# Editing a minibinder against HutZ

The starting design was a helical minibinder of 78 residues, modelled against the heme utilization protein HutZ from Oceanospirillales.

Target sequence, possibly a single domain: MTDNHKPKGEELPPSAQFKAFLQTRNSLMLATLDSDGMPLASYAPCYCDQESFFVFLSELAPHTAPLLKGGALSILLIEDEAQCNNPFRRVRLSCQARVQPIVRESEHWAPLIAQLQQRLGKTVQLLKQLGDFHLFRITPTHGTFVSGFGHAYRVQGLDSQSLEAISGR

Starting binder: MDILELVRRQLAGEDELREELKAALQEYARENPSEDATVALGDAMVGVLKEAKAQGVDPARVTSVKNHALYDSGFLPV

The two are predicted to dock like this:
Amino acid sequence: MTDNHKPKGEELPPSAQFKAFLQTRNSLMLATLDSDGMPLASYAPCYCDQESFFVFLSELAPHTAPLLKGGALSILLIEDEAQCNNPFRRVRLSCQARVQPIVRESEHWAPLIAQLQQRLGKTVQLLKQLGDFHLFRITPTHGTFVSGFGHAYRVQGLDSQSLEAISGR
Amino acid sequence: MDILELVRRQLAGEDELREELKAALQEYARENPSEDATVALGDAMVGVLKEAKAQGVDPARVTSVKNHALYDSGFLPV
């Protein structure tokens, strides 16, 4: 092993950067439409598997009604502002996505709630007792990943092997 | 007054206590910022609400007290 290998600023492959970014995200921003067709920005804590994000939302939150209807929405995941010294280079993923409710009667509900509790903490234990909280699967279709090294990539779903560099020319 | 007792009295119809309950919940959260403390009190309040429902308290009143204690107070963010 030689000393000429320095990890300072070395770039992981884009697929590894994408996976590492997703593994550190505990929340996402939602872009939905309200009943008047006006944009609605909001956020939710989330759990991420290999294909989808899962959120657990109160009926009282304005973003829940659009999600109960299902269909298309947009999401944004972005690195913490405190962890970034240049706001124009914040690591982020912006995707079009589809949402579907997961009803409490589904065999998938309890295991997914357990994953949310493990990821997000004991508050989920309290929330799952409240019948006015709804579980949603949010499945990205296509998006753009911006790495911390200034590179932008197209991505299909959450497939780290689908990353394609976006050329300025 | 005890937070759980305030919840029980509102379930019994004493709506004049709503601001006292809200203030007590906000003070509890300020003094007990941990997730464990939030879950412990939340579980206890849900238990009182479930018991009231089982004892035949008007469902609309149970929902109103639930929304006030858990959400309008700021105890759980929505």
């Amino acid at each position: 092993m030689t000393d000429n290998h320095k990890p300072k600023g070395e770039e992981l492959p884009p697929s590894a950067q994408f996976k590492a970014f997703l593994q550190t995200r505990n929340s996402l921003m939602l872009a939905t439409l309200d009943s008047d067709g006006m944009p609605l920005a909001s956020y939710a804590p989330c759990y991420c598997d290999q294909e989808s994000f899962f959120v657990f939302l109160s009926e009282l939150a304005p973003h829940t009604a659009p999600l109960l209807k299902g269909g298309a929405l947009s999401i944004l995941l972005i690195e913490d502002e405190a962890q970034c010294n240049n706001p124009f280079r914040r690591v982020r993923l912006s995707c079009q996505a589809r949402v579907q409710p997961i009803v409490r009667e589904s065999e998938h509900w309890a295991p997914l709630i357990a994953q949310l509790q493990q990821r997000l903490g004991k508050t989920v234990q309290l929330l799952k007792q409240l019948g006015d909280f709804h579980l949603f699967r949010i499945t990205p279709t296509h998006g753009t990943f911006v790495s911390g090294f200034g590179h932008a990539y197209r991505v299909q779903g959450l497939d780290s092997q689908s990353l394609e560099a976006i050329s300025g020319r | 007054m005890d937070i759980l007792e305030l919840v029980r009295r509102q379930l019994a119809g004493e709506d004049e206590l709503r601001e006292e309950l809200k203030a007590a919940l906000q003070e509890y959260a300020r003094e007990n910022p941990s997730e464990d403390a939030t879950v412990a009190l939340g579980d206890a309040m849900v238990g009182v609400l479930k018991e009231a429902k089982a004892q035949g308290v008007d469902p609309a009143r149970v929902t109103s007290v639930k929304n006030h204690a858990l959400y309008d107070s700021g105890f759980l963010p929505v």

The binder faced the target with its third and fourth helices and its terminal loop. Helix 3 ran along a helical stretch of the target that included K122, T123, Q125 and Q129. Helix 4 and the loop met target L126, L127 and L130, along with nearby L60, D132 and F133.

All structures and binding effects here were computed, not measured. Each mutant was made from the best design so far, the incumbent, and compared with it.

## 1. K66N

Binder K66, in helix 4, formed a salt bridge with target D132. With asparagine there, predicted affinity fell sharply, and the edit was dropped. The model could not place the mutant reliably, probably because the shorter, neutral side chain could not replace the charge pair.

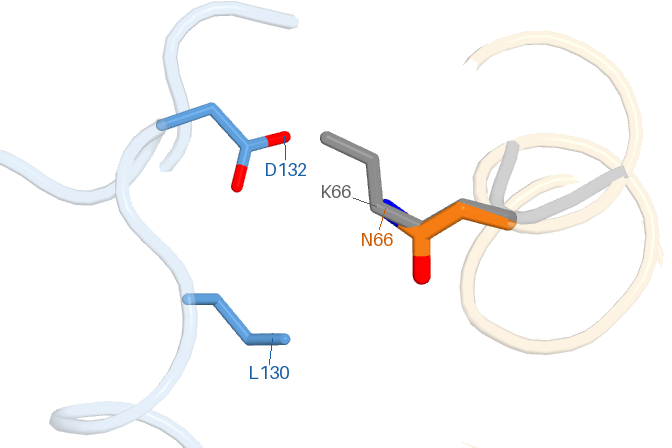
K66N laid onto the earlier pose near target L130 and D132, with the old side chain gray, the new one orange and target residues blue. Here and below, any dashes link polar atoms that lie close in one sampled model; only those that persist from model to model count as bonds in the text.

## 2. L25V

Binder L25, in helix 2, had no lasting contact with the target. The valine mutant ranked about the same, so the incumbent stayed. Valine made no steady contact either, which likely explains the tie.

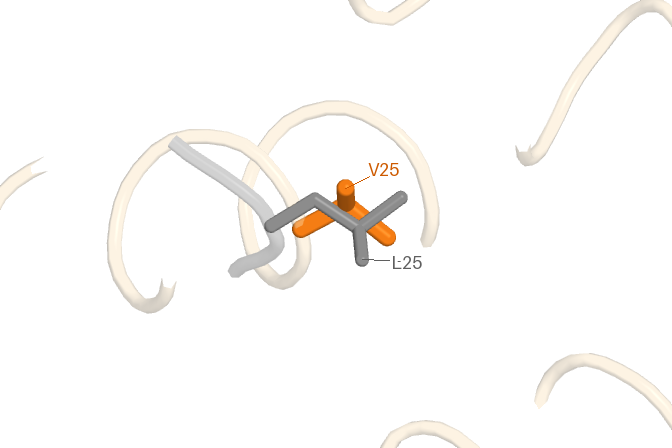
L25V, with no target residue close enough to draw.

## 3. Q10L and F75L

Binder Q10, in helix 1, did not engage the target, while F75, in the terminal loop, only grazed target L126. Predicted affinity was essentially unchanged, and neither edit was kept. Neither leucine made a steady contact, suggesting that the ring's light touch had contributed little.

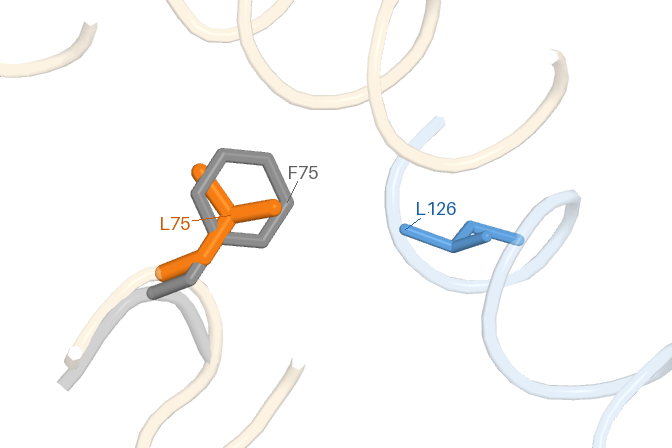
F75L beside target L126.

## 4. A29Q, G47A and F75L

F75L, at the edge of target L126, was now combined with edits at binder A29 in helix 2 and G47 in helix 3, both without stable target contacts. The mutant ranked level with the incumbent and was set aside. None of the new side chains engaged the target, and the ring again appeared dispensable.

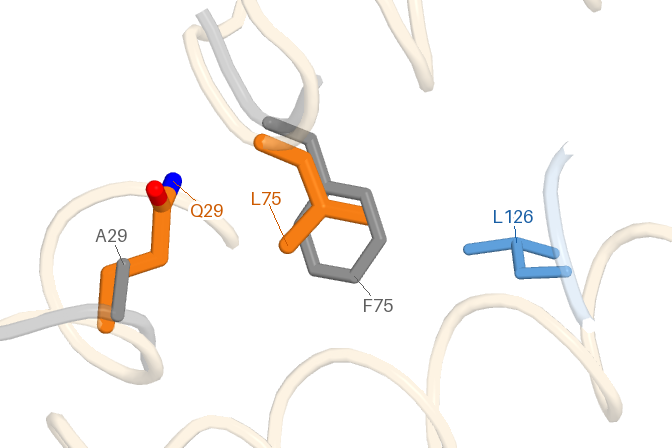
F75L and A29Q, with target L126.

## 5. L76D

Binder L76, in the terminal loop, lay against target L126 and L127. Aspartate was expected to hurt binding and was rejected. No dependable pose emerged. A carboxylate is costly to bury among leucines, so this position probably needed a nonpolar side chain.

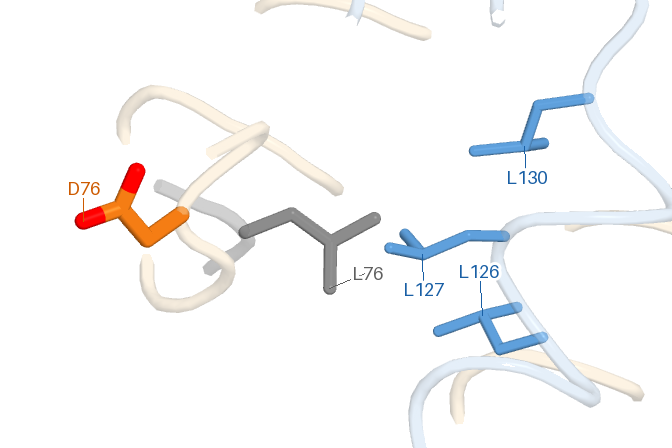
L76D near target L126, L127 and L130.

## 6. D43M and Y71H

Binder D43, in helix 3, hydrogen-bonded to target Q125 and Q129. Y71, in helix 4, rested against target L60 and F133 and hydrogen-bonded to D132. The double mutant ranked higher and became the incumbent.

M43 traded the hydrogen bonds for packing against target L126 and Q129, while H71 kept the tyrosine's partners. Elsewhere, binder K50 gained a hydrogen bond to target Q129, N67 met target L60, and V46 lost touch with Q129. Covering a leucine with flexible, nonpolar methionine may have helped, but the two edits were not tested separately.

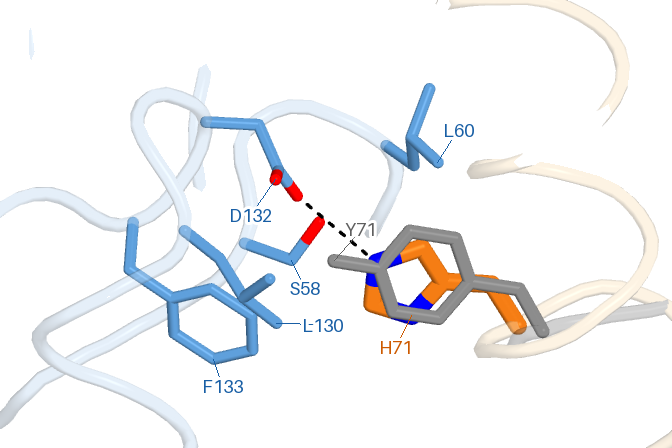
Y71H among target S58, L60, L130, D132 and F133.

## 7. M43Y

The new binder M43, lying on target L126 and Q129, was changed to tyrosine. Predicted affinity decreased, so methionine stayed. Y43 kept both partners and added packing and a hydrogen bond with target Q125. These contacts did not explain the loss, though a rigid ring may have fitted less comfortably than a flexible chain.

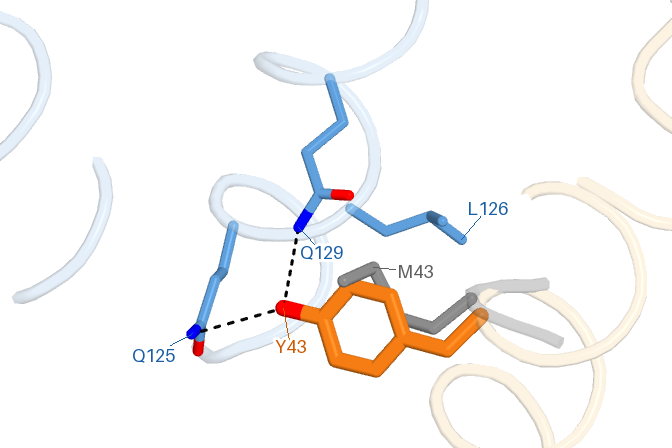
M43Y facing target Q125, L126 and Q129.

## 8. V39A

Binder V39, in helix 3, pressed against target K122. By the model, the alanine mutant was far less likely to bind, and it was discarded. Its placement was uncertain. Lysine has a long hydrocarbon stem beneath its charge, and alanine was probably too small to cover it.

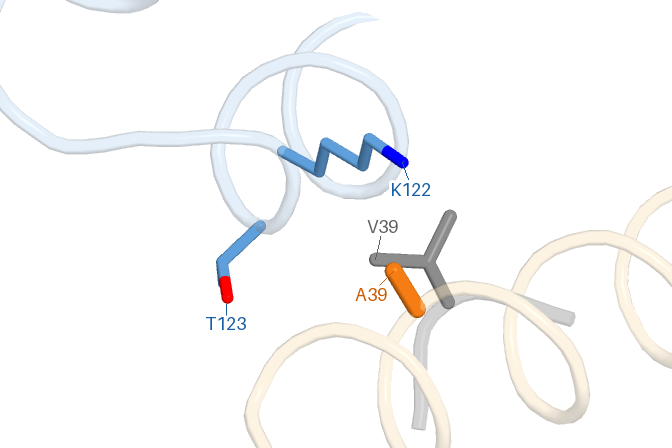
V39A beside target K122 and T123.

## 9. E35L

Binder E35, in helix 3, sat against target G121 and K122, hydrogen-bonding to the backbone of K122 and T123 and to the T123 side chain. The leucine mutant ranked far lower, leaving the incumbent in place. The model found no convincing pose. Leucine's side chain cannot accept hydrogen bonds, so the edit likely removed a polar anchor.

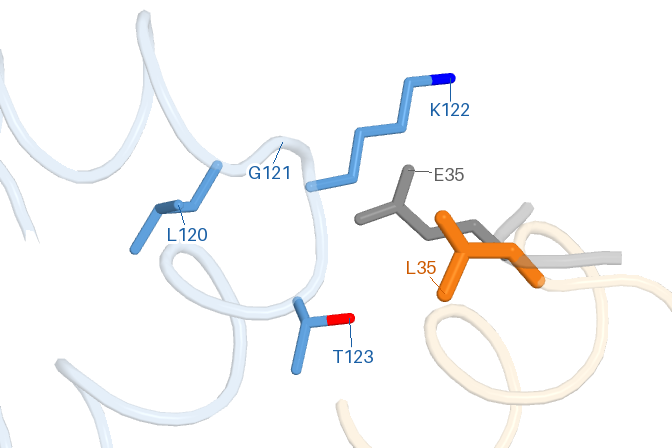
E35L near target L120, G121, K122 and T123.

## 10. D58S, L76I and V78L

All three edits fell in binder loops. L76 touched target L126 and L127, D58 had no regular partner, and V78 no longer held its original contact with target L60. Together the edits were expected to help, and all were carried forward.

I76 kept both leucine contacts, S58 stayed out of the interface, and L78 reached target L60. The longer terminal side chain plausibly improved nonpolar packing, although no edit could be credited alone.

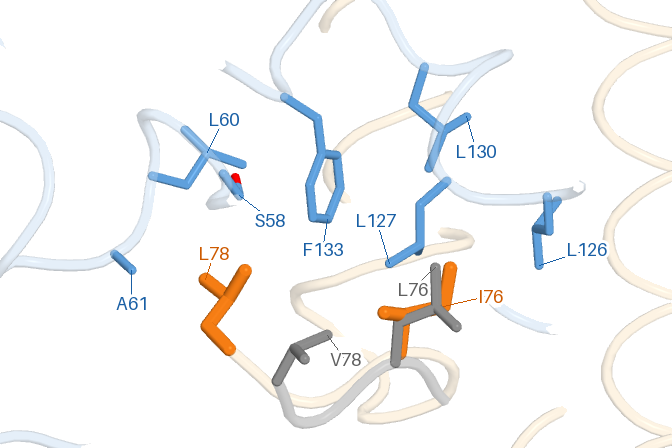
L76I and V78L near target L60, A61, L126, L127, L130 and F133.

## 11. L41I

Binder L41 was in helix 3 but had no persistent target contact. Isoleucine ranked lower and was not adopted. It made no contact either, so the interface offered no explanation. Branching close to the backbone may have disturbed the binder's own helix or packing.

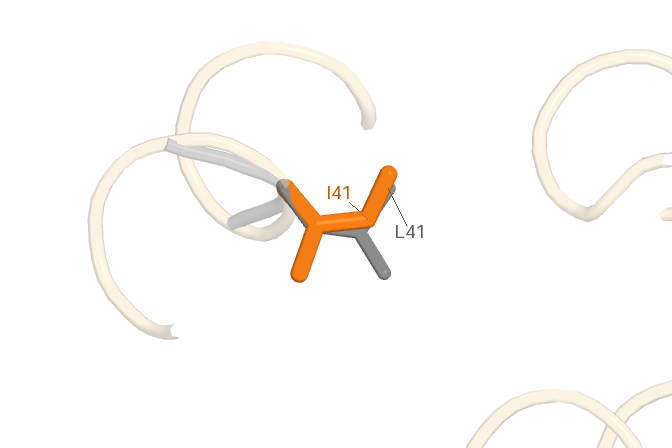
L41I, with no target residue near enough to show.

## 12. L70F

Binder L70, in helix 4, leaned on target L130. Phenylalanine increased predicted affinity, making this mutant the incumbent. F70 touched both target L126 and L130, while binder I76 gave up L126. Binder K66 also gained packing against L130 and a hydrogen bond to its backbone. The broader nonpolar ring probably covered the leucine patch more fully.

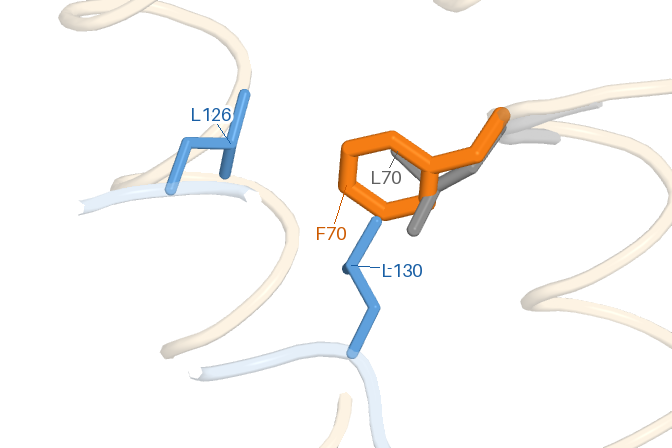
L70F against target L126 and L130.

## 13. V46A, K50M and F70Y

In binder helix 3, V46 was again touching target Q129, and K50 hydrogen-bonded to the same residue. F70 spanned target L126 and L130. The triple mutant was less likely to bind, by the model, and was passed over.

A46 and M50 both lost Q129, while Y70 kept the two leucines. Binder I76 regained L126, and K66 lost its packing against L130. Releasing Q129 or bringing a hydroxyl to a nonpolar patch could each have contributed.

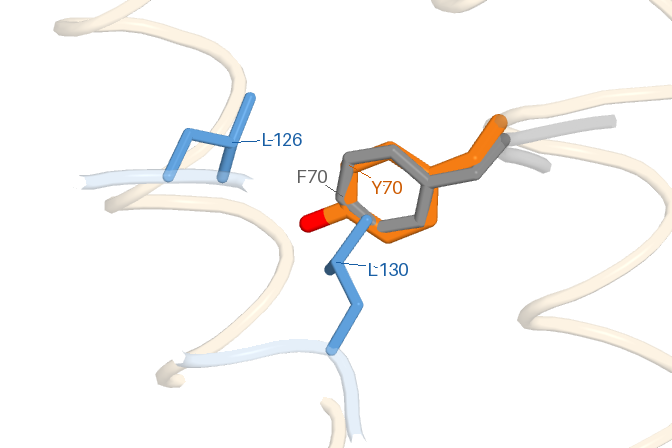
F70Y beside target L126 and L130.

## 14. Q55A

Binder Q55, in helix 3, made no consistent contact with the target. The alanine mutant ranked higher and took over as incumbent. A55 also stayed clear of the target, so contacts did not account for the gain. Alanine favors helices and may have steadied the binder.

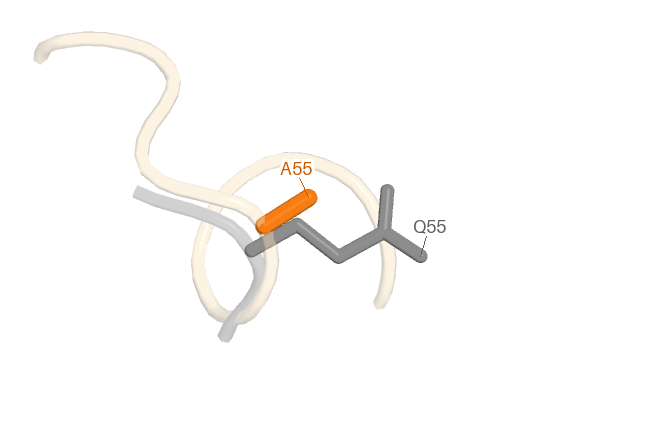
Q55A, with no target residue within drawing range.

## 15. V46E and I76W

Binder V46 rested on target Q129, and I76 on target L127. Predicted affinity dropped steeply, and both edits were rejected. The complex could not be modelled with confidence. Tryptophan may have been too bulky for the loop's niche, or glutamate poorly suited to valine's packing role, but the pair could not be disentangled.

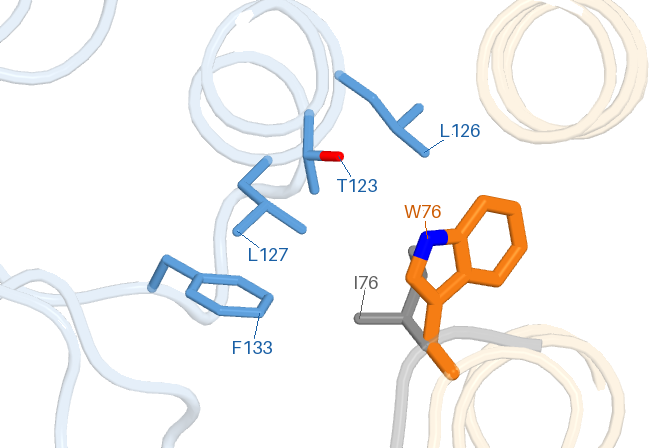
I76W near target T123, L126, L127 and F133.

## 16. G42Y and V46T

In binder helix 3, G42 just brushed target L126, and V46 lay against Q129. These edits were expected to hurt badly, and the incumbent stood. The model settled on no reliable pose. A tyrosine where glycine had left room could have held the helix off the target, though threonine's added polarity may also have mattered.

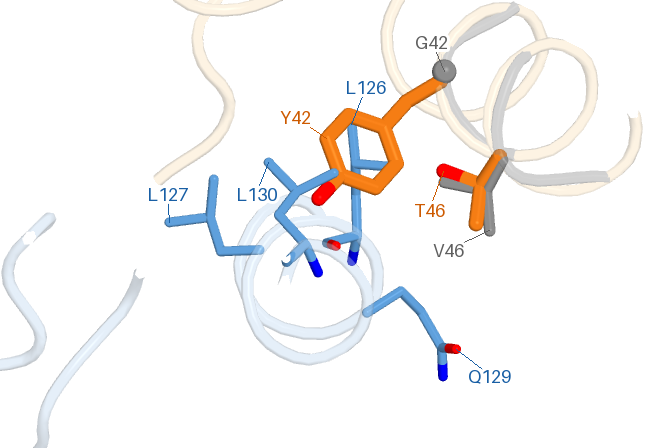
G42Y and V46T laid onto the earlier pose near target L126, L127, Q129 and L130.

## The final design

The best design was mutant 14, carrying D43M, Q55A, D58S, L70F, Y71H, L76I and V78L. It ranked far higher than the start, and its interface was predicted with confidence.

Final binder: MDILELVRRQLAGEDELREELKAALQEYARENPSEDATVALGMAMVGVLKEAKAAGVSPARVTSVKNHAFHDSGFIPL

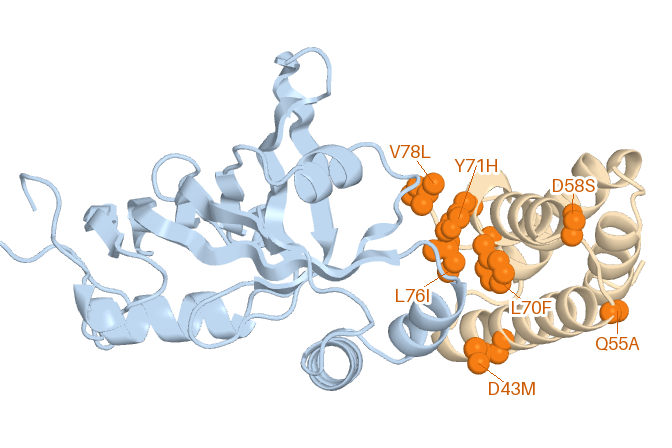
The whole final complex, with the target pale blue, the binder pale orange and side chains that differ from the start as orange spheres.

## What this target wants

The predictions favored a nonpolar center held between polar anchors. At one end, binder E35 hydrogen-bonded to target K122 and T123, while D36 paired with the lysine's charge and V39 packed against it. At the other, binder K66 formed a salt bridge with target D132, and H71 hydrogen-bonded to D132 while touching L60 and F133. Single edits of E35, V39 and K66 each caused a large predicted loss, arguing for a hydrogen-bond acceptor, adequate nonpolar bulk and a long positive side chain, respectively.

Between the anchors, target L126, L127 and L130 were best served by flexible methionine at binder position 43, phenylalanine at 70 and a medium aliphatic residue at 76. Binder L78 extended the nonpolar cover to target L60 and A61. V46 and K50 attended to target Q129, though neither was tested alone.

The model disfavored aspartate at binder position 76 and tyrosine at 43, despite the latter's extra contacts. Large rings at 42 and 76 were also suspect, but were tried only alongside edits at 46. Positions without target contacts still deserved care, since the predictions favored leucine over isoleucine at 41 and alanine over glutamine at 55.